Interviewer: The target is a DUF7041 domain-containing protein from Bilateria.

Target sequence: MHAVALKLPEFWQEHAAVWFAQAEAQFALRGITQEDTKYYYVVAALNSSTASRVLSLLQDPPEADKYLALKQLLLETFELSEPGACAVAPYTAWFGDSKPSN

Starting minibinder: SNLSPEELERIAKEFFDEIVDYFVKNGLSFDDFLKRGEIIPLPGGLFLWKLRIEGDFYIFFATKDYLDYLMNYVKEEFKRLQ

Predicted starting complex, target first:
């Protein structure tokens, strides 16, 4: 592993999937391919509030696939309603295309 | 992983130059830089250094010797700019 410098925004609890898309773009731009390196970058971008929510993983990370495990836990913790989680109540159950406006 | 050592060093120095410029512009010293930065030991003799500036984390992975080398570079940059 070579020395690597990276600037990341602090983890976005309300937009976890978008945050990972941007972090992964940064990893690709910097040539960061090692999964353990990605794991440590994500850990470094967590504030204390976020870190406390996933503390059990941080204290005892798996031997393999640390990055995948942390990414999945963060998405599960903060992105519960994401459409990729196969929502079983389709929008058609809202009488076509009508949604409450705010 | 295919970058030359000279390219990696230039990138690392540019990374820290941005931080030094922010500190100097805001009247902050090398002592402030040391106090605000965090060093976290990692497995395999590696170290993570990080510093929060507003809504962003500046994060640097290195061996201890290389991190020490760059910290001395930063110290000298503060001397040059202050």
């Amino acid at each position: 592993m070579h020395a690597v410098a990276l600037k990341l925004p602090e983890f976005w609890q309300e937009h976890a999937a978008v945050w990972f898309a941007q972090a992964e773009a940064q990893f690709a731009l910097r040539g960061i391919t090692q999964e353990d390196t990605k794991y440590y970058y994500v850990v470094a971008a967590l504030n204390s509030s976020t870190a406390s929510r996933v503390l059990s993983l941080l204290q005892d990370p798996p031997e393999a696939d640390k990055y995948l495990a942390l990414k999945q836990l963060l998405l599960e913790t903060f992105e519960l309603s994401e459409p990729g989680a196969c929502a079983v109540a389709p929008y058609t159950a809202w009488f076509g295309d009508s949604k409450p406006s705010n | 992983s295919n970058l030359s050592p000279e390219e990696l060093e230039r990138i690392a120095k540019e990374f820290f130059d941005e931080i030094v410029d922010y500190f100097v512009k805001n009247g902050l010293s090398f002592d402030d830089f040391l106090k605000r930065g965090e060093i976290i030991p990692l497995p395999g003799g590696l170290f993570l250094w990080k510093l929060r500036i507003e809504g962003d984390f500046y994060i640097f992975f290195a061996t201890k010797d290389y991190l020490d080398y760059l910290m001395n570079y930063v110290k000298e940059e503060f001397k040059r700019l202050q």

Designer: Every structure and binding outcome here is computed, and none is measured.

Interviewer: What does Leu46Val+Tyr58His do to the binder?

Designer: It ranks worse. Leu46, in strand 2, originally touches target Met1, while Tyr58, in strand 3, lies against target Lys7 and hydrogen-bonds to it. Shorter side chains may reach less well, but the variant has no reliable pose to show this.

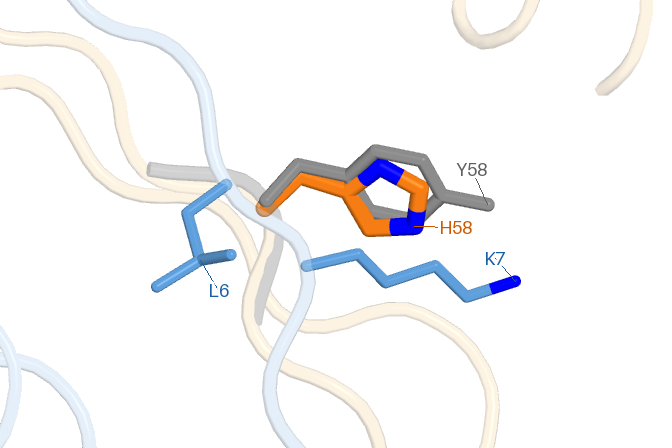
Tyr58His near target Leu6 and Lys7, with the old side chain gray, the new one orange and target residues blue. Only one of the repeated predictions is pictured each time, with dashes for its possible hydrogen bonds; the description keeps to bonds found in a majority of the models.

Interviewer: And Arg52Leu+Phe57His?

Designer: Computed binding goes down. Arg52 forms a salt bridge with target Glu10, and Phe57 contacts target Glu10 and Ala45. The new arrangement is uncertain, but leucine cannot keep that charge pair, which may contribute.

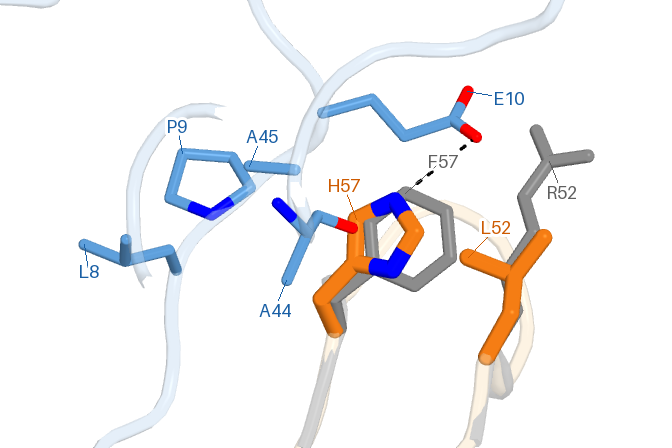
Arg52Leu+Phe57His with target Leu8, Glu10 and Ala45.

Interviewer: What about Phe57Trp+Ile59Tyr?

Designer: That ranks far worse. Both positions pair strand 3 with the target backbone, and Ile59 nestles among target Leu8, Tyr41 and Ala44. No dependable pose emerges, though larger rings could plausibly push the strands apart.

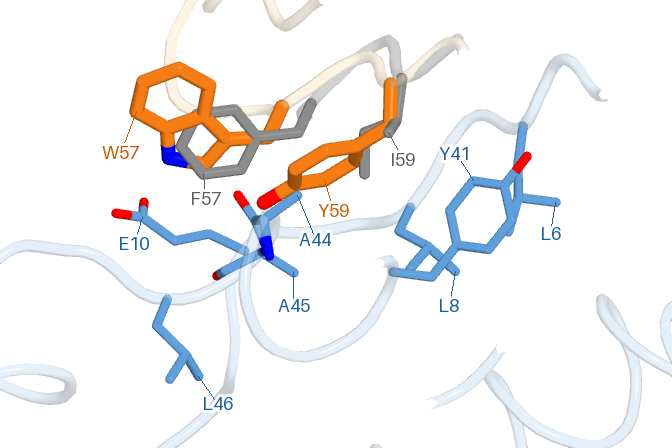
Phe57Trp+Ile59Tyr overlaid on the earlier pose, with target Leu8, Glu10, Tyr41 and Ala44.

Interviewer: How does Phe15Asp+Arg52His fare?

Designer: It is expected to reduce affinity. Phe15, in helix 1, covers target Ala5. Aspartate puts a charge at that nonpolar contact, and mostly neutral histidine is a poor partner for target Glu10. With the docking unresolved, either could be responsible.

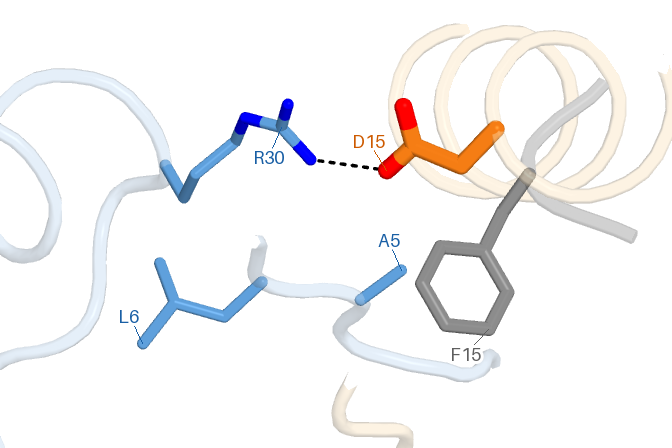
Phe15Asp near target Ala5, Leu6 and Arg30.

Interviewer: And Lys50Trp+Phe61Tyr?

Designer: Computed binding drops sharply. Lys50, in strand 2, hydrogen-bonds to the backbone of target Ala44, while Phe61, in strand 3, rests against target Thr37 and Tyr41. Losing the amine or adding bulk might hurt, although the variant cannot be placed confidently.

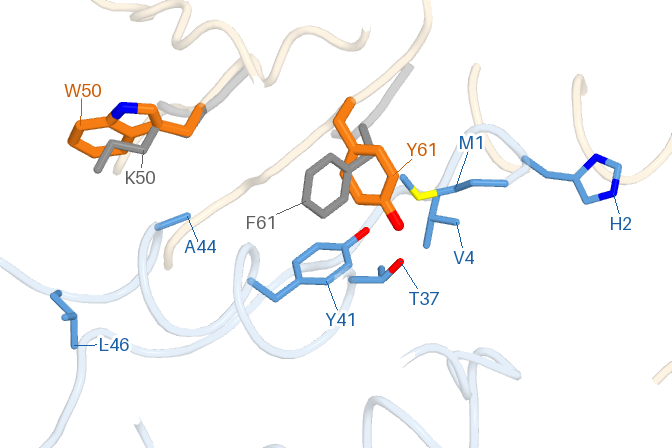
Lys50Trp+Phe61Tyr overlaid on the earlier pose, with target Thr37, Tyr41 and Ala44.

Interviewer: What happens with Tyr58Phe?

Designer: It is predicted to be neutral. The hydrogen bond to target Lys7 disappears while the ring stays against that lysine, suggesting the hydroxyl is dispensable.

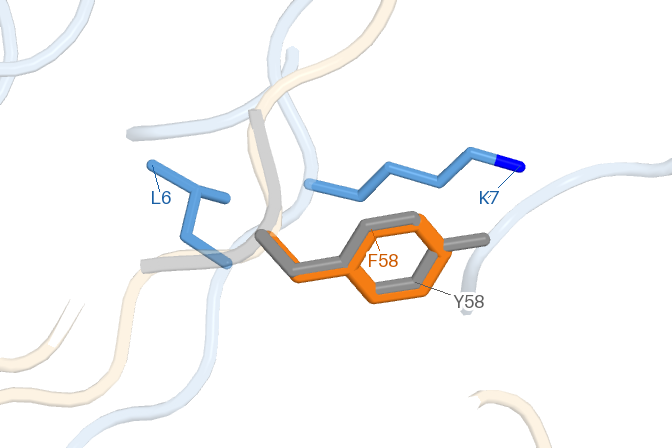
Tyr58Phe beside target Leu6 and Lys7.

Interviewer: And Leu46Val+Asp56Arg?

Designer: This underperforms in silico, so the starting sequence remains the working design. Asp56 forms a salt bridge with target Lys7, which arginine would probably repel. However, the pose is uncertain, and shortening Leu46 beside target Met1 could also matter.

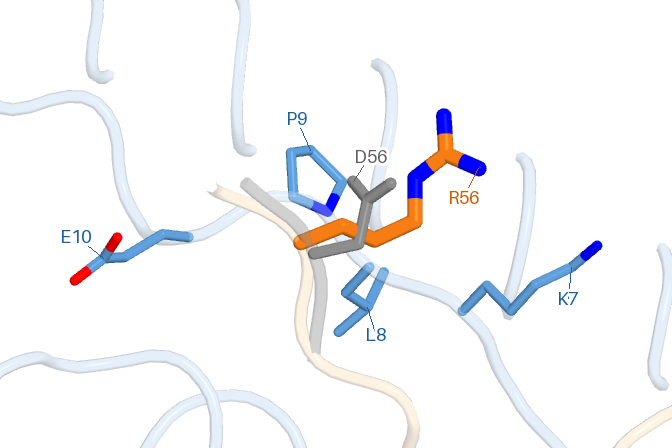
Asp56Arg alongside target Lys7 through Glu10.

Interviewer: What about Leu8Gln+Phe57Val?

Designer: It ranks far better and becomes the working design. Val57 keeps the backbone bond to target Leu8 and the contact with target Glu10, but leaves target Ala45. In helix 1, binder Leu8 has no consistent partner, and Gln8 only grazes target His2. Compact, beta-branched valine may suit the paired strand, but neither replacement is assessed alone.

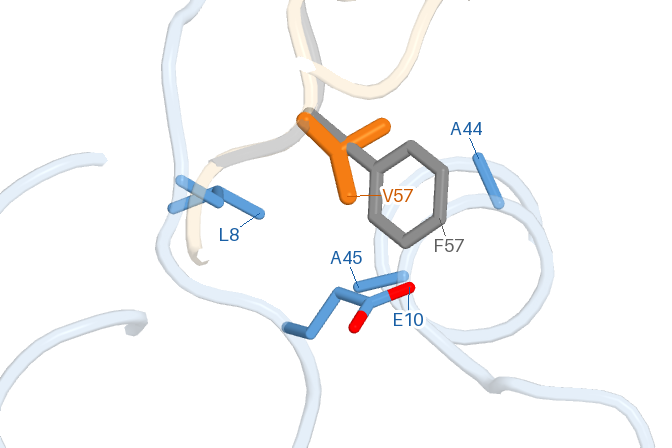
Phe57Val with target Leu8, Glu10, Ala44 and Ala45.

Interviewer: How does Leu48Trp+Tyr58Glu compare with that?

Designer: It is predicted to be strongly deleterious. Leu48 sits against target Tyr40 and Ala44, where tryptophan may be too large. Glutamate could attract target Lys7 but removes the ring lying against it. Without a trustworthy pose, both explanations are tentative.

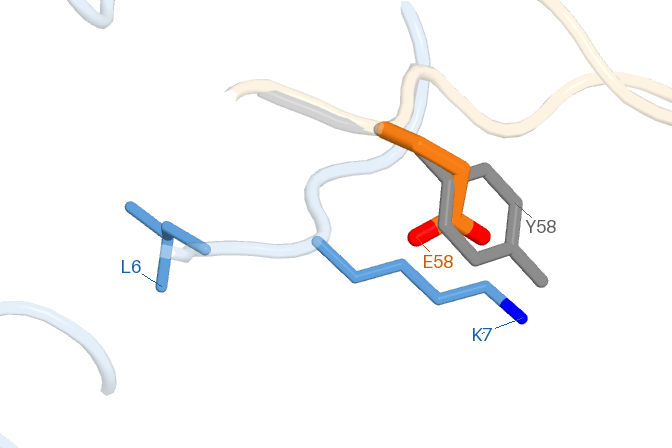
Tyr58Glu beside target Leu6 and Lys7.

Interviewer: And Phe61Ile?

Designer: The ranking hardly moves, so it is not kept. Ile61 retains the backbone bond to target Val4 and contact with target Tyr41, but loses target Thr37 and Tyr40. Elsewhere, binder Pro43 meets target Tyr40 and binder Ala62 meets target Ala3, while binder Ile59 leaves target Leu8. These shifts may cancel out.

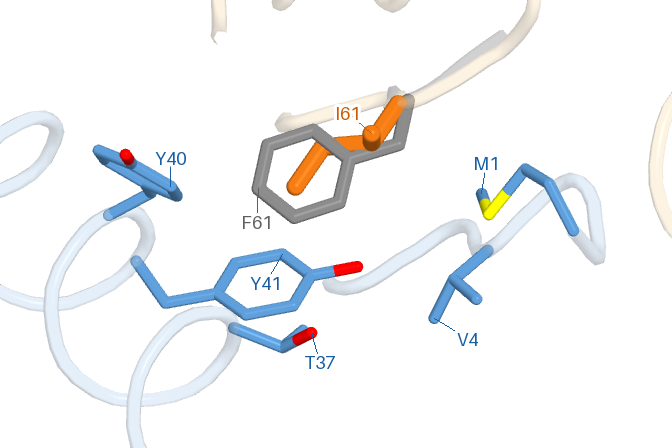
Phe61Ile among target Val4, Thr37, Tyr40 and Tyr41.

Interviewer: What does Phe60Leu+Phe61Ile give?

Designer: Computed binding rises greatly, and both replacements enter the working design. Phe60 spans target Ala3, Val4 and Ala5, whereas Leu60 touches just Ala5, and Ile61 keeps only target Tyr41. Binder Phe15 gains target Leu6, and binder Pro43 gains target Tyr40. Since Phe61Ile alone is neutral, Phe60Leu makes the difference, at least alongside Ile61. Smaller side chains perhaps let the surrounding surfaces settle together.

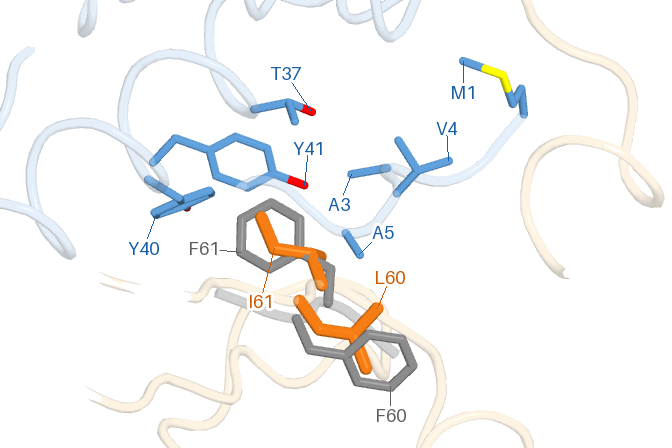
Phe60Leu+Phe61Ile with target Ala3, Val4, Ala5 and Tyr41.

Interviewer: And Asn2Tyr+Ile61Trp?

Designer: It ranks far worse. Binder Asn2 brushes target Gly31 and Thr33, while Tyr2 has no stable partner. Trp61 keeps target Tyr41, adds target Met1, Val4 and Thr37, and restores the backbone bond to Val4. Those contacts do not explain the decline, though accommodating so large a ring may carry a cost.

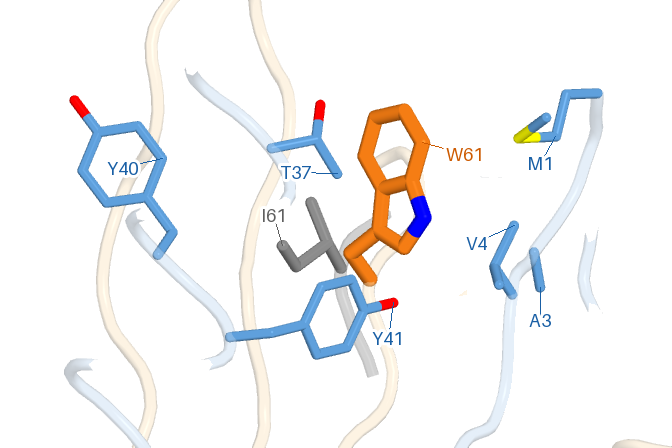
Ile61Trp among target Met1, Val4, Thr37 and Tyr41.

Interviewer: How about Asn2Pro+Leu51Met?

Designer: Predicted affinity is essentially unchanged. Pro2, in the opening loop, still skims target Gly31 but not Thr33, and neither side chain at binder position 51 engages the target. Little seems to be at stake.

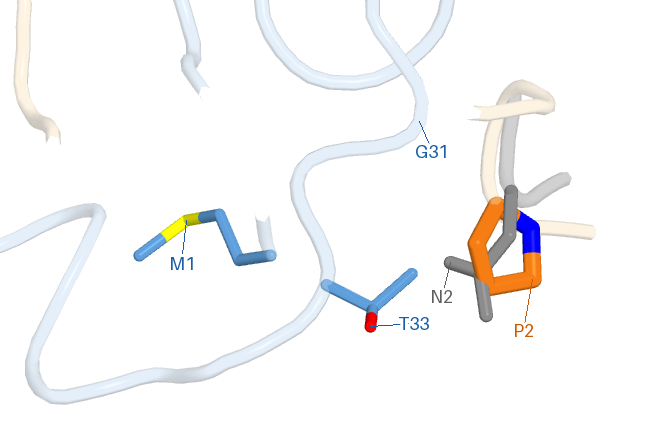
Asn2Pro near target Met1, Gly31 and Thr33.

Interviewer: And Asp56Met?

Designer: It ranks about the same. The salt bridge to target Lys7 goes, as does binder Tyr58's hydrogen bond to it. Methionine instead lies along target Lys7, Leu8 and Pro9, so nonpolar contact may compensate.

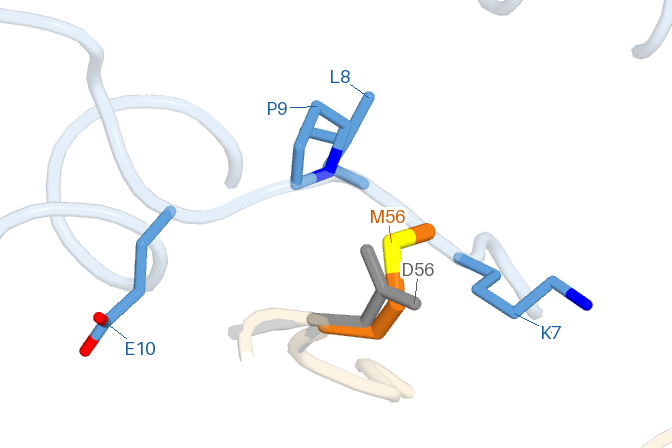
Asp56Met alongside target Lys7 through Glu10.

Interviewer: What does Ile11Gln do?

Designer: Computed binding holds level. Ile11, in helix 1, leans against target Arg30, and glutamine hydrogen-bonds to it instead, apparently an even exchange.

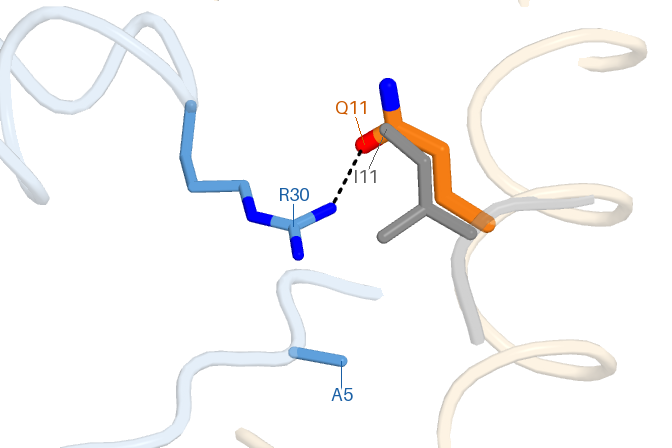
Ile11Gln near target Ala5 and Arg30.

Interviewer: And Gln8Ile+Thr63Gln?

Designer: The pair is predicted to be neutral. Binder position 8 trades faint contact with target Met1 and His2 for faint contact with target Ala3. Loop position 63 loses its light touch on target His2. Such marginal contacts probably contribute little.

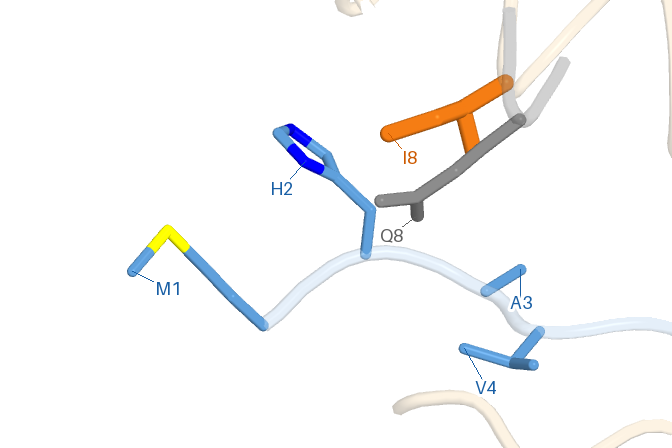
Gln8Ile near target Met1 through Val4.

Interviewer: What about Asp56Ile?

Designer: It ties with the working design, which takes up none of these neutral replacements. Isoleucine touches target Pro9 instead of pairing with target Lys7. That lysine also loses its bond to binder Tyr58 but gains contact with binder Phe15. Again, the salt bridge looks replaceable.

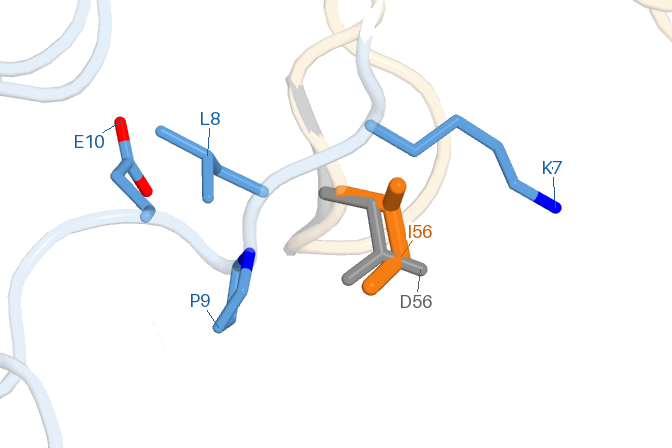
Asp56Ile alongside target Lys7 through Glu10.

Interviewer: And Tyr66Ala?

Designer: It is expected to enhance affinity and is kept. In the working design, Tyr66 in helix 3 has no consistent target contact, whereas Ala66 meets target Met1. Binder Ser1, Asn2 and Gln8 also gain hydrogen bonds to the backbones of target Arg30, Gly31 and Ala3, respectively. Removing the ring may make room for the target's N-terminus.

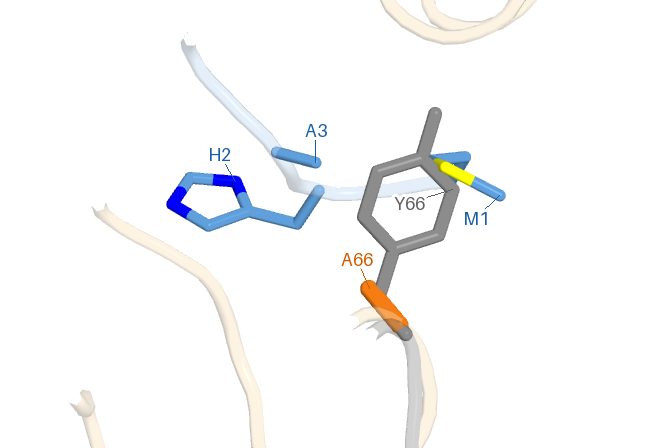
Tyr66Ala beside target Met1, His2 and Ala3.

Interviewer: Which design ranks best overall?

Designer: The one carrying Leu8Gln+Phe57Val+Phe60Leu+Phe61Ile+Tyr66Ala. It ranks far better than the start, with a confidently predicted interface.

Its sequence: SNLSPEEQERIAKEFFDEIVDYFVKNGLSFDDFLKRGEIIPLPGGLFLWKLRIEGDVYILIATKDALDYLMNYVKEEFKRLQ

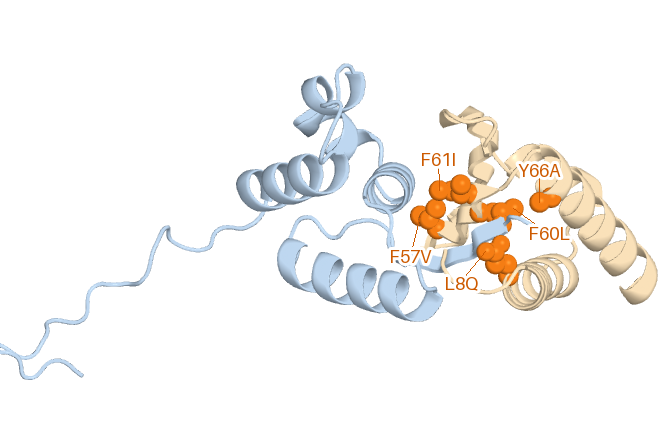
The whole complex, with the target pale blue, the binder pale orange and side chains differing from the start as orange spheres.

Interviewer: What does this target want from a binder?

Designer: The predictions favor a strand that pairs with the target's N-terminal strand, with binder positions 57, 59 and 61 bonding to the backbones of target Leu8, Leu6 and Val4. The preferred combination is compact and hydrophobic: Val57, Ile59, Leu60 and Ile61, with a small residue at 66 beside target Met1.

Around that strand, the best model keeps binder Phe15 over target Ala5 and Leu6, binder Leu48 against target Tyr40, and binder Lys50 bonded to target Ala44. Binder Arg52 and Glu18 complement the charges of target Glu10 and Lys7. Position 58 accepts tyrosine or phenylalanine, and position 56 accepts aspartate, methionine or isoleucine.

The predictions argue against bulkier rings at binder positions 48, 50, 57, 59 and 61, a positive charge at 56, acids at 15 or 58, and giving up Arg52. Those warnings all come from paired replacements, so each residue's share remains uncertain.